# Nanobody variants against an actinomycete suppressor of fused domain protein

The target, a suppressor of fused domain protein from Actinomycetes: MTEIVYDNLPDGLLTVLTYGLSLAEHPDWQLGSPELCLSVNSANVIWAHAVGFLAEQLRGTCPFGYGSTINFGERIVPESEMTAFCVSAPLVLDRGDCLGIDVGPAGHESHDVINIQGMYPIHEVERQFINEYGLAAFWKSDWEPANVLRRPAI

The starting nanobody, 123 residues long: QVQLQESGGGLVQAGGSLRLSCTTSGFISSIVKISWFRQAPGEEREFVGAIRLKSGSTDYADSVKGRFTISRDNAKNTFYLQMNSLKTEDTAVYYCAARSFRRSDGLDINIYWGQGTQVTVSS

Modelled complex:
């Protein structure tokens, strides 16, 4: 599992993109295999390492589809109270840049098509809300997706 | 909702053996995998090994293959890390972690951590 880290791209954000998750198999990856993207307003590279850790440890068991939640079980970094993630469209990529990326040869196997999924740090109460009411309901709340020091939106 | 407690850490001389225990409690029927990690001061937490509960299959980091073995007790709530041929580089706090699913669609992944137990290998 490899993490590609972009410091201050876009301005003010640390952005990470995984490479290696899409090489695993999952029954739900019929329309392409995921790689993960995270963008946060922090210079702490542990955010990038946490995404790579989850990609490695959960490959083959977590689908990383929209609405997935991951209880990390502890603070991801000491300076943030967030202990969880949710999966949604990437914060910093347009839809055309993150869905249906064909990286295989002229074949059309699903694991040769890559979808970039956004990993969003969230609070435990937000994770519980998403699991009860859905991701769409959470997006209707007023929250700052890249702000890892924000208070819970709910 | 799942609690983990490690025990069995301590001081041991290089070349020696030690067995760690990870006792699970709470909603244990949801656990699908038990993993061991270790963390030395100033270092990142390192994967040591894991056991999948349904199949019993195990996996180990290259640095411990052939020296460490994960097993499960007959009551199925305690997991062991048998550590043989210990080296000073094995000195770390050892953590067990449980991975569980709360939904059949796999969309609610939970990781639970123990408090850790110190292992110190002296030369």
């Amino acid at each position: 599992m490899t993490e590609i880290v972009y410091d201050n791209l876009p301005d003010g954000l640390l952005t990470v993109l995984t490479y290696g998750l899409s090489l695993a198999e999952h029954p739900d990856w019929q329309l392409g295999s995921p790689e993960l993207c995270l963008s946060v307003n922090s210079a702490n590279v542990i955010w990038a390492h946490a995404v790579g850790f989850l990609a490695e440890q959960l490959r083959g068991t977590c689908p990383f589809g929209y609405g997935s939640t991951i209880n990390f079980g502890e603070r991801i970094v000491p300076e943030s109270e967030m202990t969880a993630f949710c999966v949604s469209a990437p914060l910093v990529l347009d839809r055309g840049d993150c869905l249906g990326i064909d990286v295989g040869p002229a074949g059309h196997e699903s694991h040769d098509v890559i979808n970039i999924q956004g990993m969003y740090p969230i609070h435990e109460v937000e994770r519980q809300f998403i699991n009860e009411y859905g991701l769409a309901a959470f997006w209707k709340s007023d929250w700052e997706p890249a702000n890892v020091l924000r208070r819970p939106a709910i | 909702q799942v609690q983990l407690q490690e025990s069995g850490g301590g001081l041991v001389q290089a070349g020696g053996s030690l067995r760690l225990s990870c006792t699970t409690s709470g909603f244990i029927s949801s656990i699908v995998k038990i993993s061991w990690f270790r963390q030395a001061p100033g270092e990142e937490r390192e994967f040591v090994g894991a056991i999948r509960l349904k199949s019993g299959s195990t996996d180990y980091a290259d640095s411990v293959k052939g020296r460490f073995t994960i097993s499960r007790d007959n009551a199925k709530n305690t997991f062991y890390l048998q550590m043989n041929s210990l080296k000073t580089e094995d000195t770390a706090v050892y953590y067990c972690a449980a991975r569980s699913f709360r939904r059949s669609d796999g969309l609610d992944i939970n990781i639970y951590w123990g408090q850790g137990t110190q292992v110190t290998v002296s030369s």

The site combined a target strand, including Thr69 and Asn71, with neighbouring helices and loops. Binder residues 107, 109 and 111, in the CDR3 loop, paired with that strand through backbone hydrogen bonds. Target Phe53 and Leu58 offered hydrophobic surface, while Arg127 and Asn131 formed a polar patch.

Numbering is sequential along each chain and follows no antibody scheme. Every structure, gain, loss and neutral result here was computed rather than measured.

## Trial 1: aspartate 108 to serine

Binder Asp108 formed a salt bridge with target Arg127 and hydrogen bonds with Thr69 and Asn131. With serine there, the nanobody was predicted to bind more weakly. No reliable pose emerged, but a short, uncharged serine presumably could not replace that network.

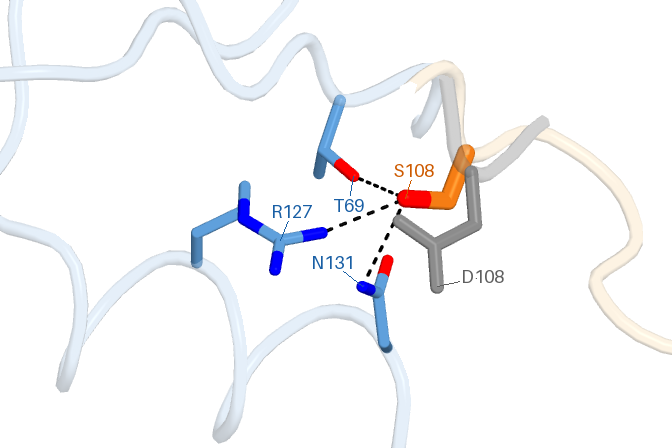
Aspartate 108 (gray) to serine (orange), with target Thr69, Arg127 and Asn131 in blue. In every panel, a dashed line is a polar contact in that particular model; a bond that most other predictions lack is treated as absent in the text.

## Trial 2: asparagine 110 to glutamate, isoleucine 111 to histidine

Binder Asn110 hydrogen-bonded to target Asn71 and Arg127, while Ile111 paired with the Asn71 backbone. The double mutant was a poorer predicted binder than the start. Its placement was uncertain, and neither mutation could be blamed individually.

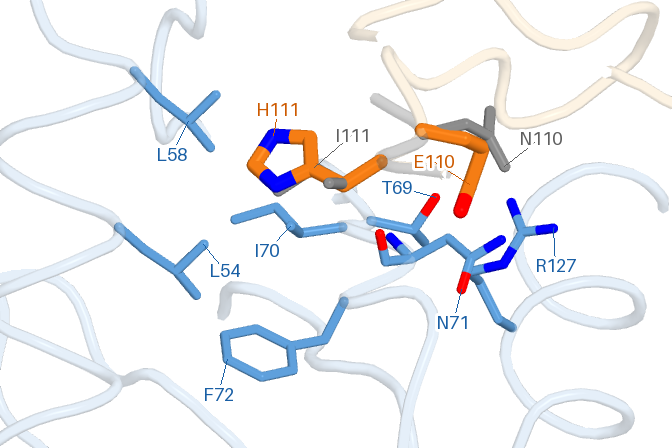
Asparagine 110 to glutamate and isoleucine 111 to histidine, overlaid on the earlier pose near target Leu58, Asn71 and Arg127.

## Trial 3: isoleucine 111 to asparagine

Binder Ile111, the backbone partner of target Asn71, was next changed alone. Predicted affinity was lower. The complex could not be modelled with confidence, though a polar amide may have been ill suited to the nearby target leucines.

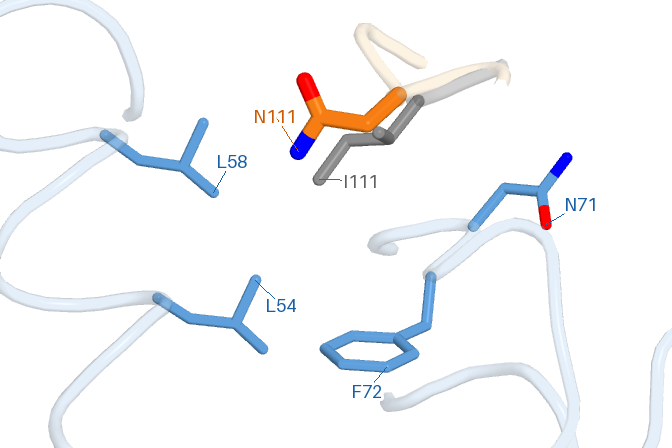
Isoleucine 111 to asparagine, overlaid on the earlier pose near target Leu54, Leu58 and Asn71.

## Trial 4: phenylalanine 101 to valine

Binder Phe101 rested against target Thr61. Valine was favored by the calculation, and this variant became the working design. The smaller side chain only grazed Thr61, and binder Trp113 lost its packing against target Glu74, so the contacts did not explain the gain.

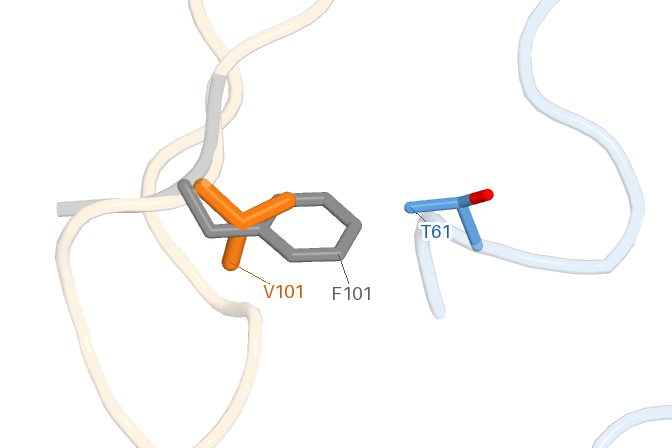
Phenylalanine 101 to valine, beside target Thr61.

## Trial 5: arginine 103 to glutamine, aspartate 108 to lysine

In the working design, Arg103 hydrogen-bonded to target Asn131, and Asp108 still engaged target Thr69, Arg127 and Asn131. Replacing both was predicted to be strongly deleterious. There was no dependable pose. Lysine would plausibly turn the attraction to Arg127 into repulsion, although losing Arg103 may also have contributed.

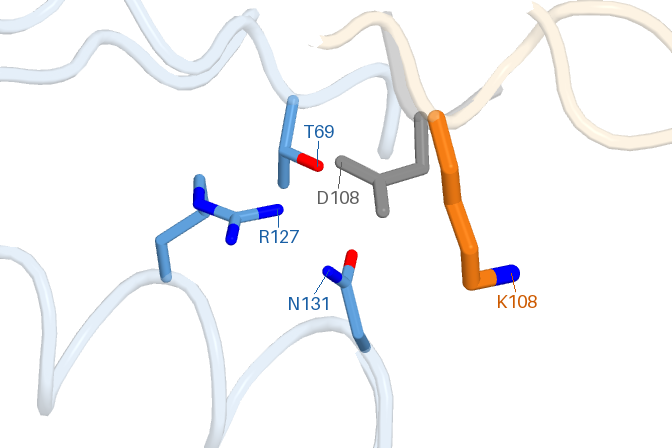
Aspartate 108 to lysine, with target Thr69, Arg127 and Asn131.

## Trial 6: aspartate 108 to asparagine, asparagine 110 to glutamine

These mutations removed the charge facing target Arg127 and lengthened the amide side chain bonded to target Asn71. The variant was predicted to bind far more weakly. It could not be placed reliably, but such a penalty for conservative changes suggested a need for the charge at 108, the exact reach at 110, or both.

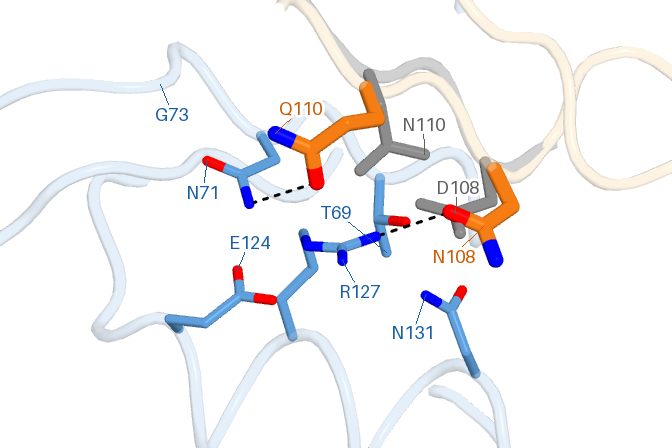
Aspartate 108 to asparagine and asparagine 110 to glutamine, with target Thr69, Asn71, Arg127 and Asn131.

## Trial 7: isoleucine 109 to tryptophan, asparagine 110 to histidine

Binder Ile109 lay against target Leu58 and Cys62 while pairing with the strand, and Asn110 bonded to target Asn71. The two larger residues were disfavored by the calculation. Crowding was a possible cause, though the binding geometry remained unresolved.

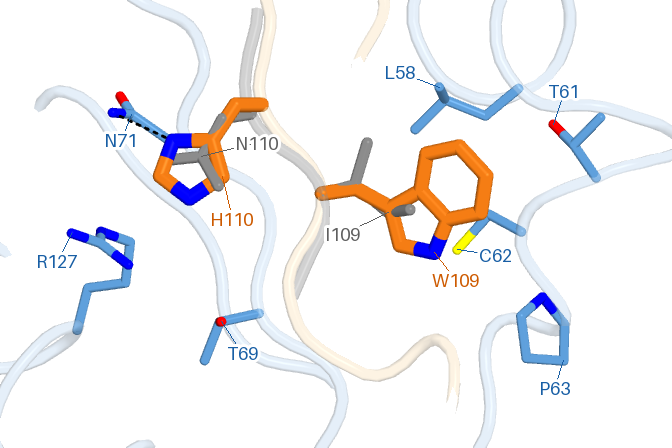
Isoleucine 109 to tryptophan and asparagine 110 to histidine, with target Leu58, Cys62 and Asn71.

## Trial 8: asparagine 110 to leucine

This mutation isolated binder Asn110, which both touched and hydrogen-bonded to target Asn71. Predicted affinity was much lower, and no trustworthy pose was obtained. Leucine is close to asparagine in size but its side chain cannot hydrogen-bond, so the polar amide probably mattered.

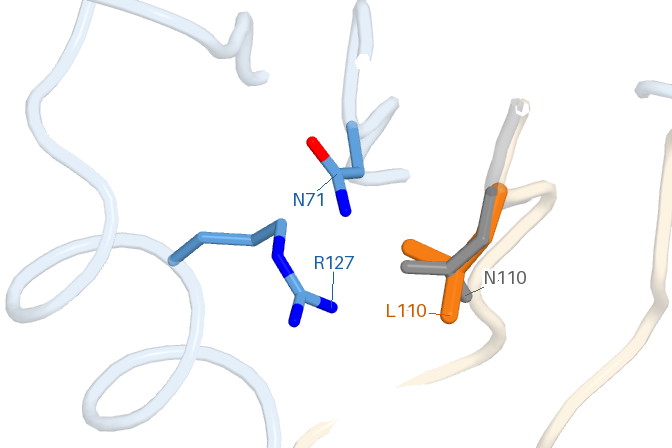
Asparagine 110 to leucine, overlaid on the earlier pose near target Asn71 and Arg127.

## Trial 9: aspartate 105 to arginine

Binder Asp105 had no persistent contact with the target. The arginine variant was predicted to bind more tightly and became the working design, retaining Val101. Arg105 hydrogen-bonded to the backbone of target Glu132 and lay along Glu132, Tyr133 and Gly134. Binder Ser104 gained a hydrogen bond to target Asn131, while Leu107 lost its packing against target Ser68. The benefit could have come from the added contacts or from removing a negative charge near Glu132.

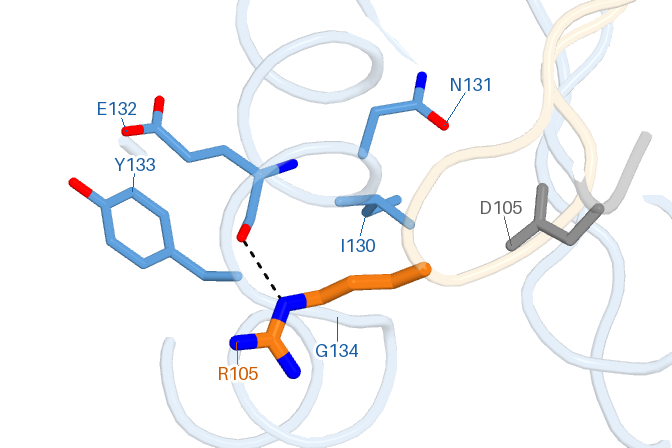
Aspartate 105 to arginine, with the old binder overlaid on the new pose near target Glu132, Tyr133 and Gly134.

## Trial 10: isoleucine 109 to alanine

Binder Ile109 now touched target Leu58, Cys62 and Ile70. Trimming it gave a poorer predicted binder. Alanine preserved the backbone bonds to target Thr69 and Asn71 but packed only against Cys62, so lost hydrophobic contact was the likely cost. Elsewhere, binder Glu44 let go of target His49, while Arg99 and Val101 gained packing against target Gln57 and Thr61, respectively.

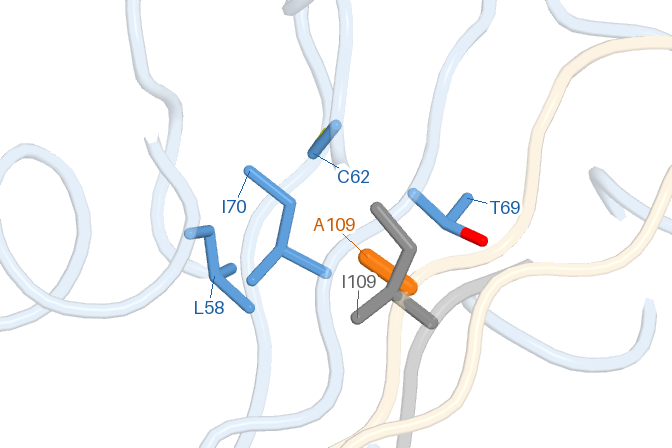
Isoleucine 109 to alanine, with target Leu58, Cys62, Thr69 and Ile70.

## Trial 11: leucine 107 to lysine, isoleucine 109 to phenylalanine

Binder Leu107 leaned on target Pro63, and Ile109 sat among target Leu58, Cys62 and Ile70. The calculation strongly disfavored this pair of mutations. Backbone pairing survived, but Lys107 lost Pro63, and Phe109 met Thr61, Cys62 and Pro63 while giving up Leu58 and Ile70. Either disruption of the hydrophobic fit could have been responsible.

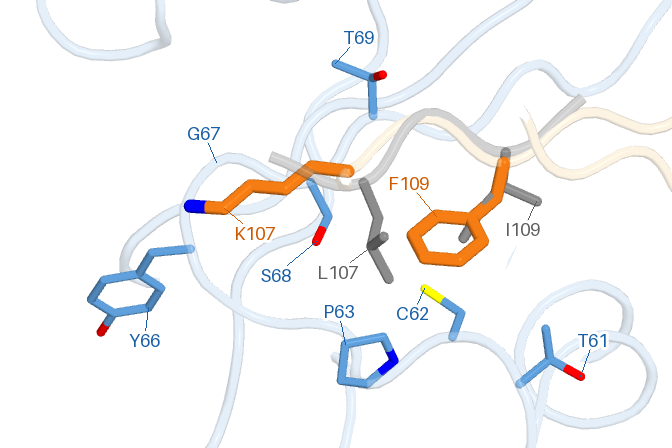
Leucine 107 to lysine and isoleucine 109 to phenylalanine, with target Thr61, Cys62, Pro63 and Thr69.

## Trial 12: arginine 105 to histidine

Binder Arg105 covered target Glu132 through Gly134 and bonded to the Glu132 backbone. Histidine was predicted to be neutral, so arginine stayed. His105 made the same contacts, and the binder's Leu107 backbone gained a hydrogen bond to target Ser68. Because histidine is mostly uncharged, a positive charge seemed unnecessary here.

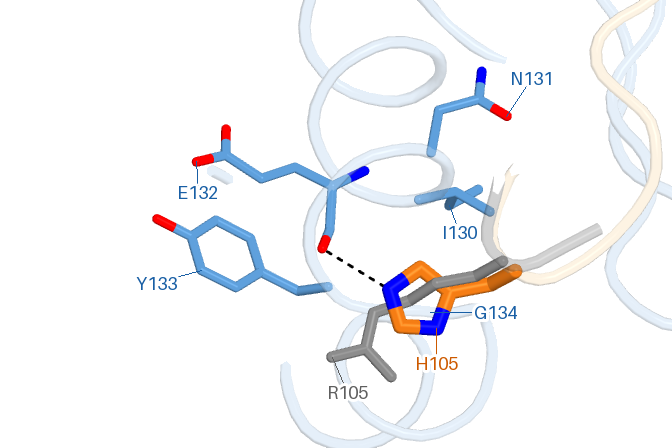
Arginine 105 to histidine, with target Glu132, Tyr133 and Gly134.

## Trial 13: arginine 105 to valine, leucine 107 to threonine

Smaller residues replaced binder Arg105, which lay along target Glu132 through Gly134, and Leu107, which touched target Pro63. Predicted affinity was essentially unchanged, and neither mutation was kept. Thr107 preserved the Pro63 contact and the backbone bond to target Thr69, whereas Val105 reached only Gly134. Unless threonine compensated for a loss, the earlier gain at 105 probably owed more to removing aspartate than to arginine's contacts.

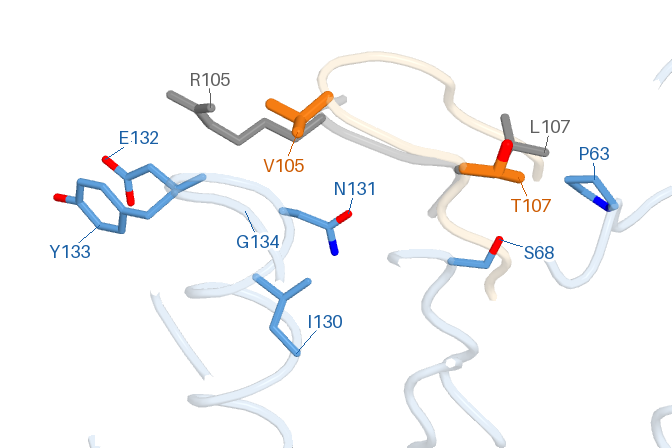
Arginine 105 to valine and leucine 107 to threonine, with target Pro63, Glu132 and Gly134.

## Trial 14: serine 104 to glycine, isoleucine 111 to phenylalanine

Binder Ser104 touched and hydrogen-bonded to target Asn131, while Ile111 made only its backbone bond to target Asn71. Together the mutations were predicted to be beneficial, and both entered the working design.

Phe111 kept the backbone bond and nestled against target Phe53, Leu54, Gln57, Leu58 and Ile70, although binder Ile109 lost contact with Ile70. Gly104 scarcely reached Asn131, but binder Arg105 gained a backbone-to-backbone bond with it. The ring plausibly filled an underused hydrophobic hollow, and glycine may have let the loop settle. Their contributions could not be separated.

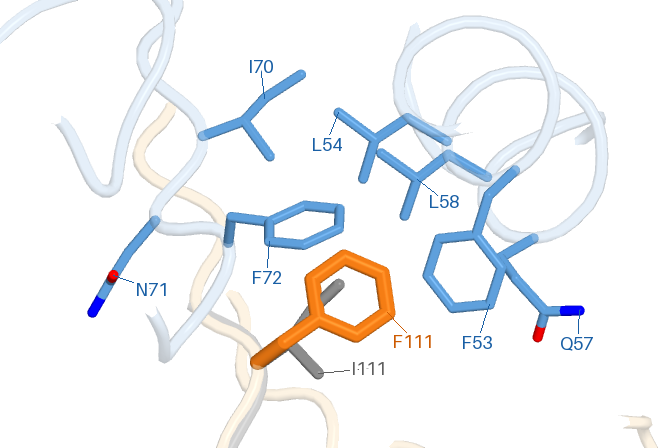
Isoleucine 111 to phenylalanine, with target Phe53, Leu54, Gln57, Leu58 and Ile70.

## Trial 15: arginine 99 to threonine

Binder Arg99 hydrogen-bonded to the backbone of target Gln57 and rested on Leu58. The threonine variant was a comparable predicted binder and was not carried forward. Thr99 barely brushed Leu58, but binder Lys33 picked up a bond to the Gln57 backbone, perhaps offsetting the loss.

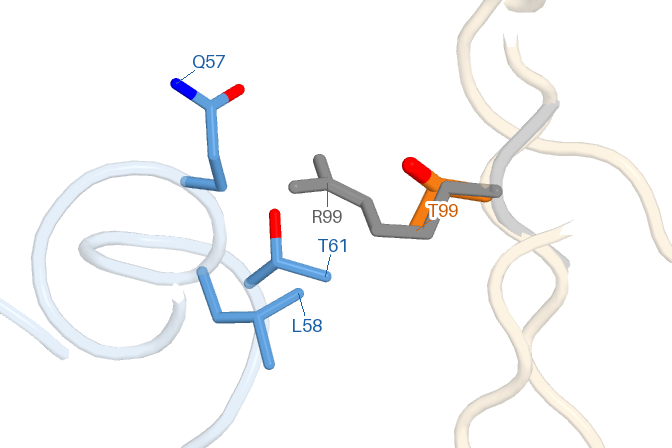
Arginine 99 to threonine, with target Gln57, Leu58 and Thr61.

## The resulting design and the target's preferences

The best design came from trial 14 and was predicted to bind far more tightly than the start. It carried phenylalanine 101 to valine, serine 104 to glycine, aspartate 105 to arginine and isoleucine 111 to phenylalanine, and its interface was modelled with confidence.

Its sequence: QVQLQESGGGLVQAGGSLRLSCTTSGFISSIVKISWFRQAPGEEREFVGAIRLKSGSTDYADSVKGRFTISRDNAKNTFYLQMNSLKTEDTAVYYCAARSVRRGRGLDINFYWGQGTQVTVSS

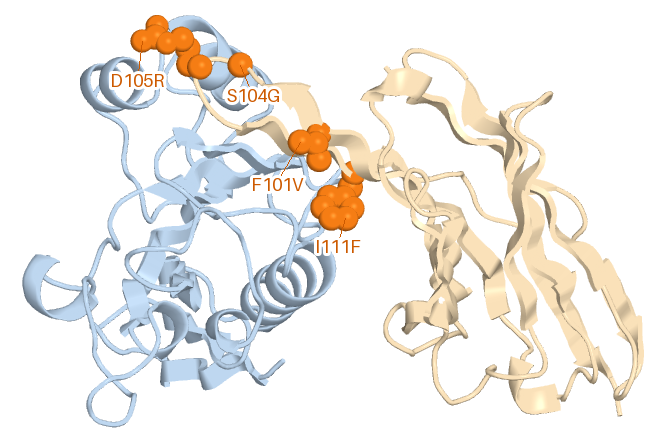
The final complex, with the target pale blue, the binder pale orange and side chains differing from the start as orange spheres.

The predictions favored a CDR3 paired with the backbone of target Thr69 and Asn71, presenting alternating polar and hydrophobic side chains. On the polar face, they preferred binder Asp108 against target Arg127 and Asn131, and Asn110 against target Asn71. On the hydrophobic face, they preferred Ile109 against target Leu58 and Cys62, and Phe111, tested only alongside Gly104, against the helix bearing target Phe53. The framework added contacts that were never varied: Phe37 and Trp113 flanked target Phe53, and Arg45 formed a salt bridge with target Glu74.

The periphery was more permissive. Valine was preferred to phenylalanine at 101, position 99 tolerated threonine, and 105 accepted arginine, histidine or, alongside Thr107, valine. The calculations argued against aspartate at 105, giving up the carboxylate at 108 or the asparagine at 110, and putting a polar residue at 111. At 109 they pointed to a medium-sized aliphatic side chain, disfavoring alanine and, in double mutants, bulky aromatic rings.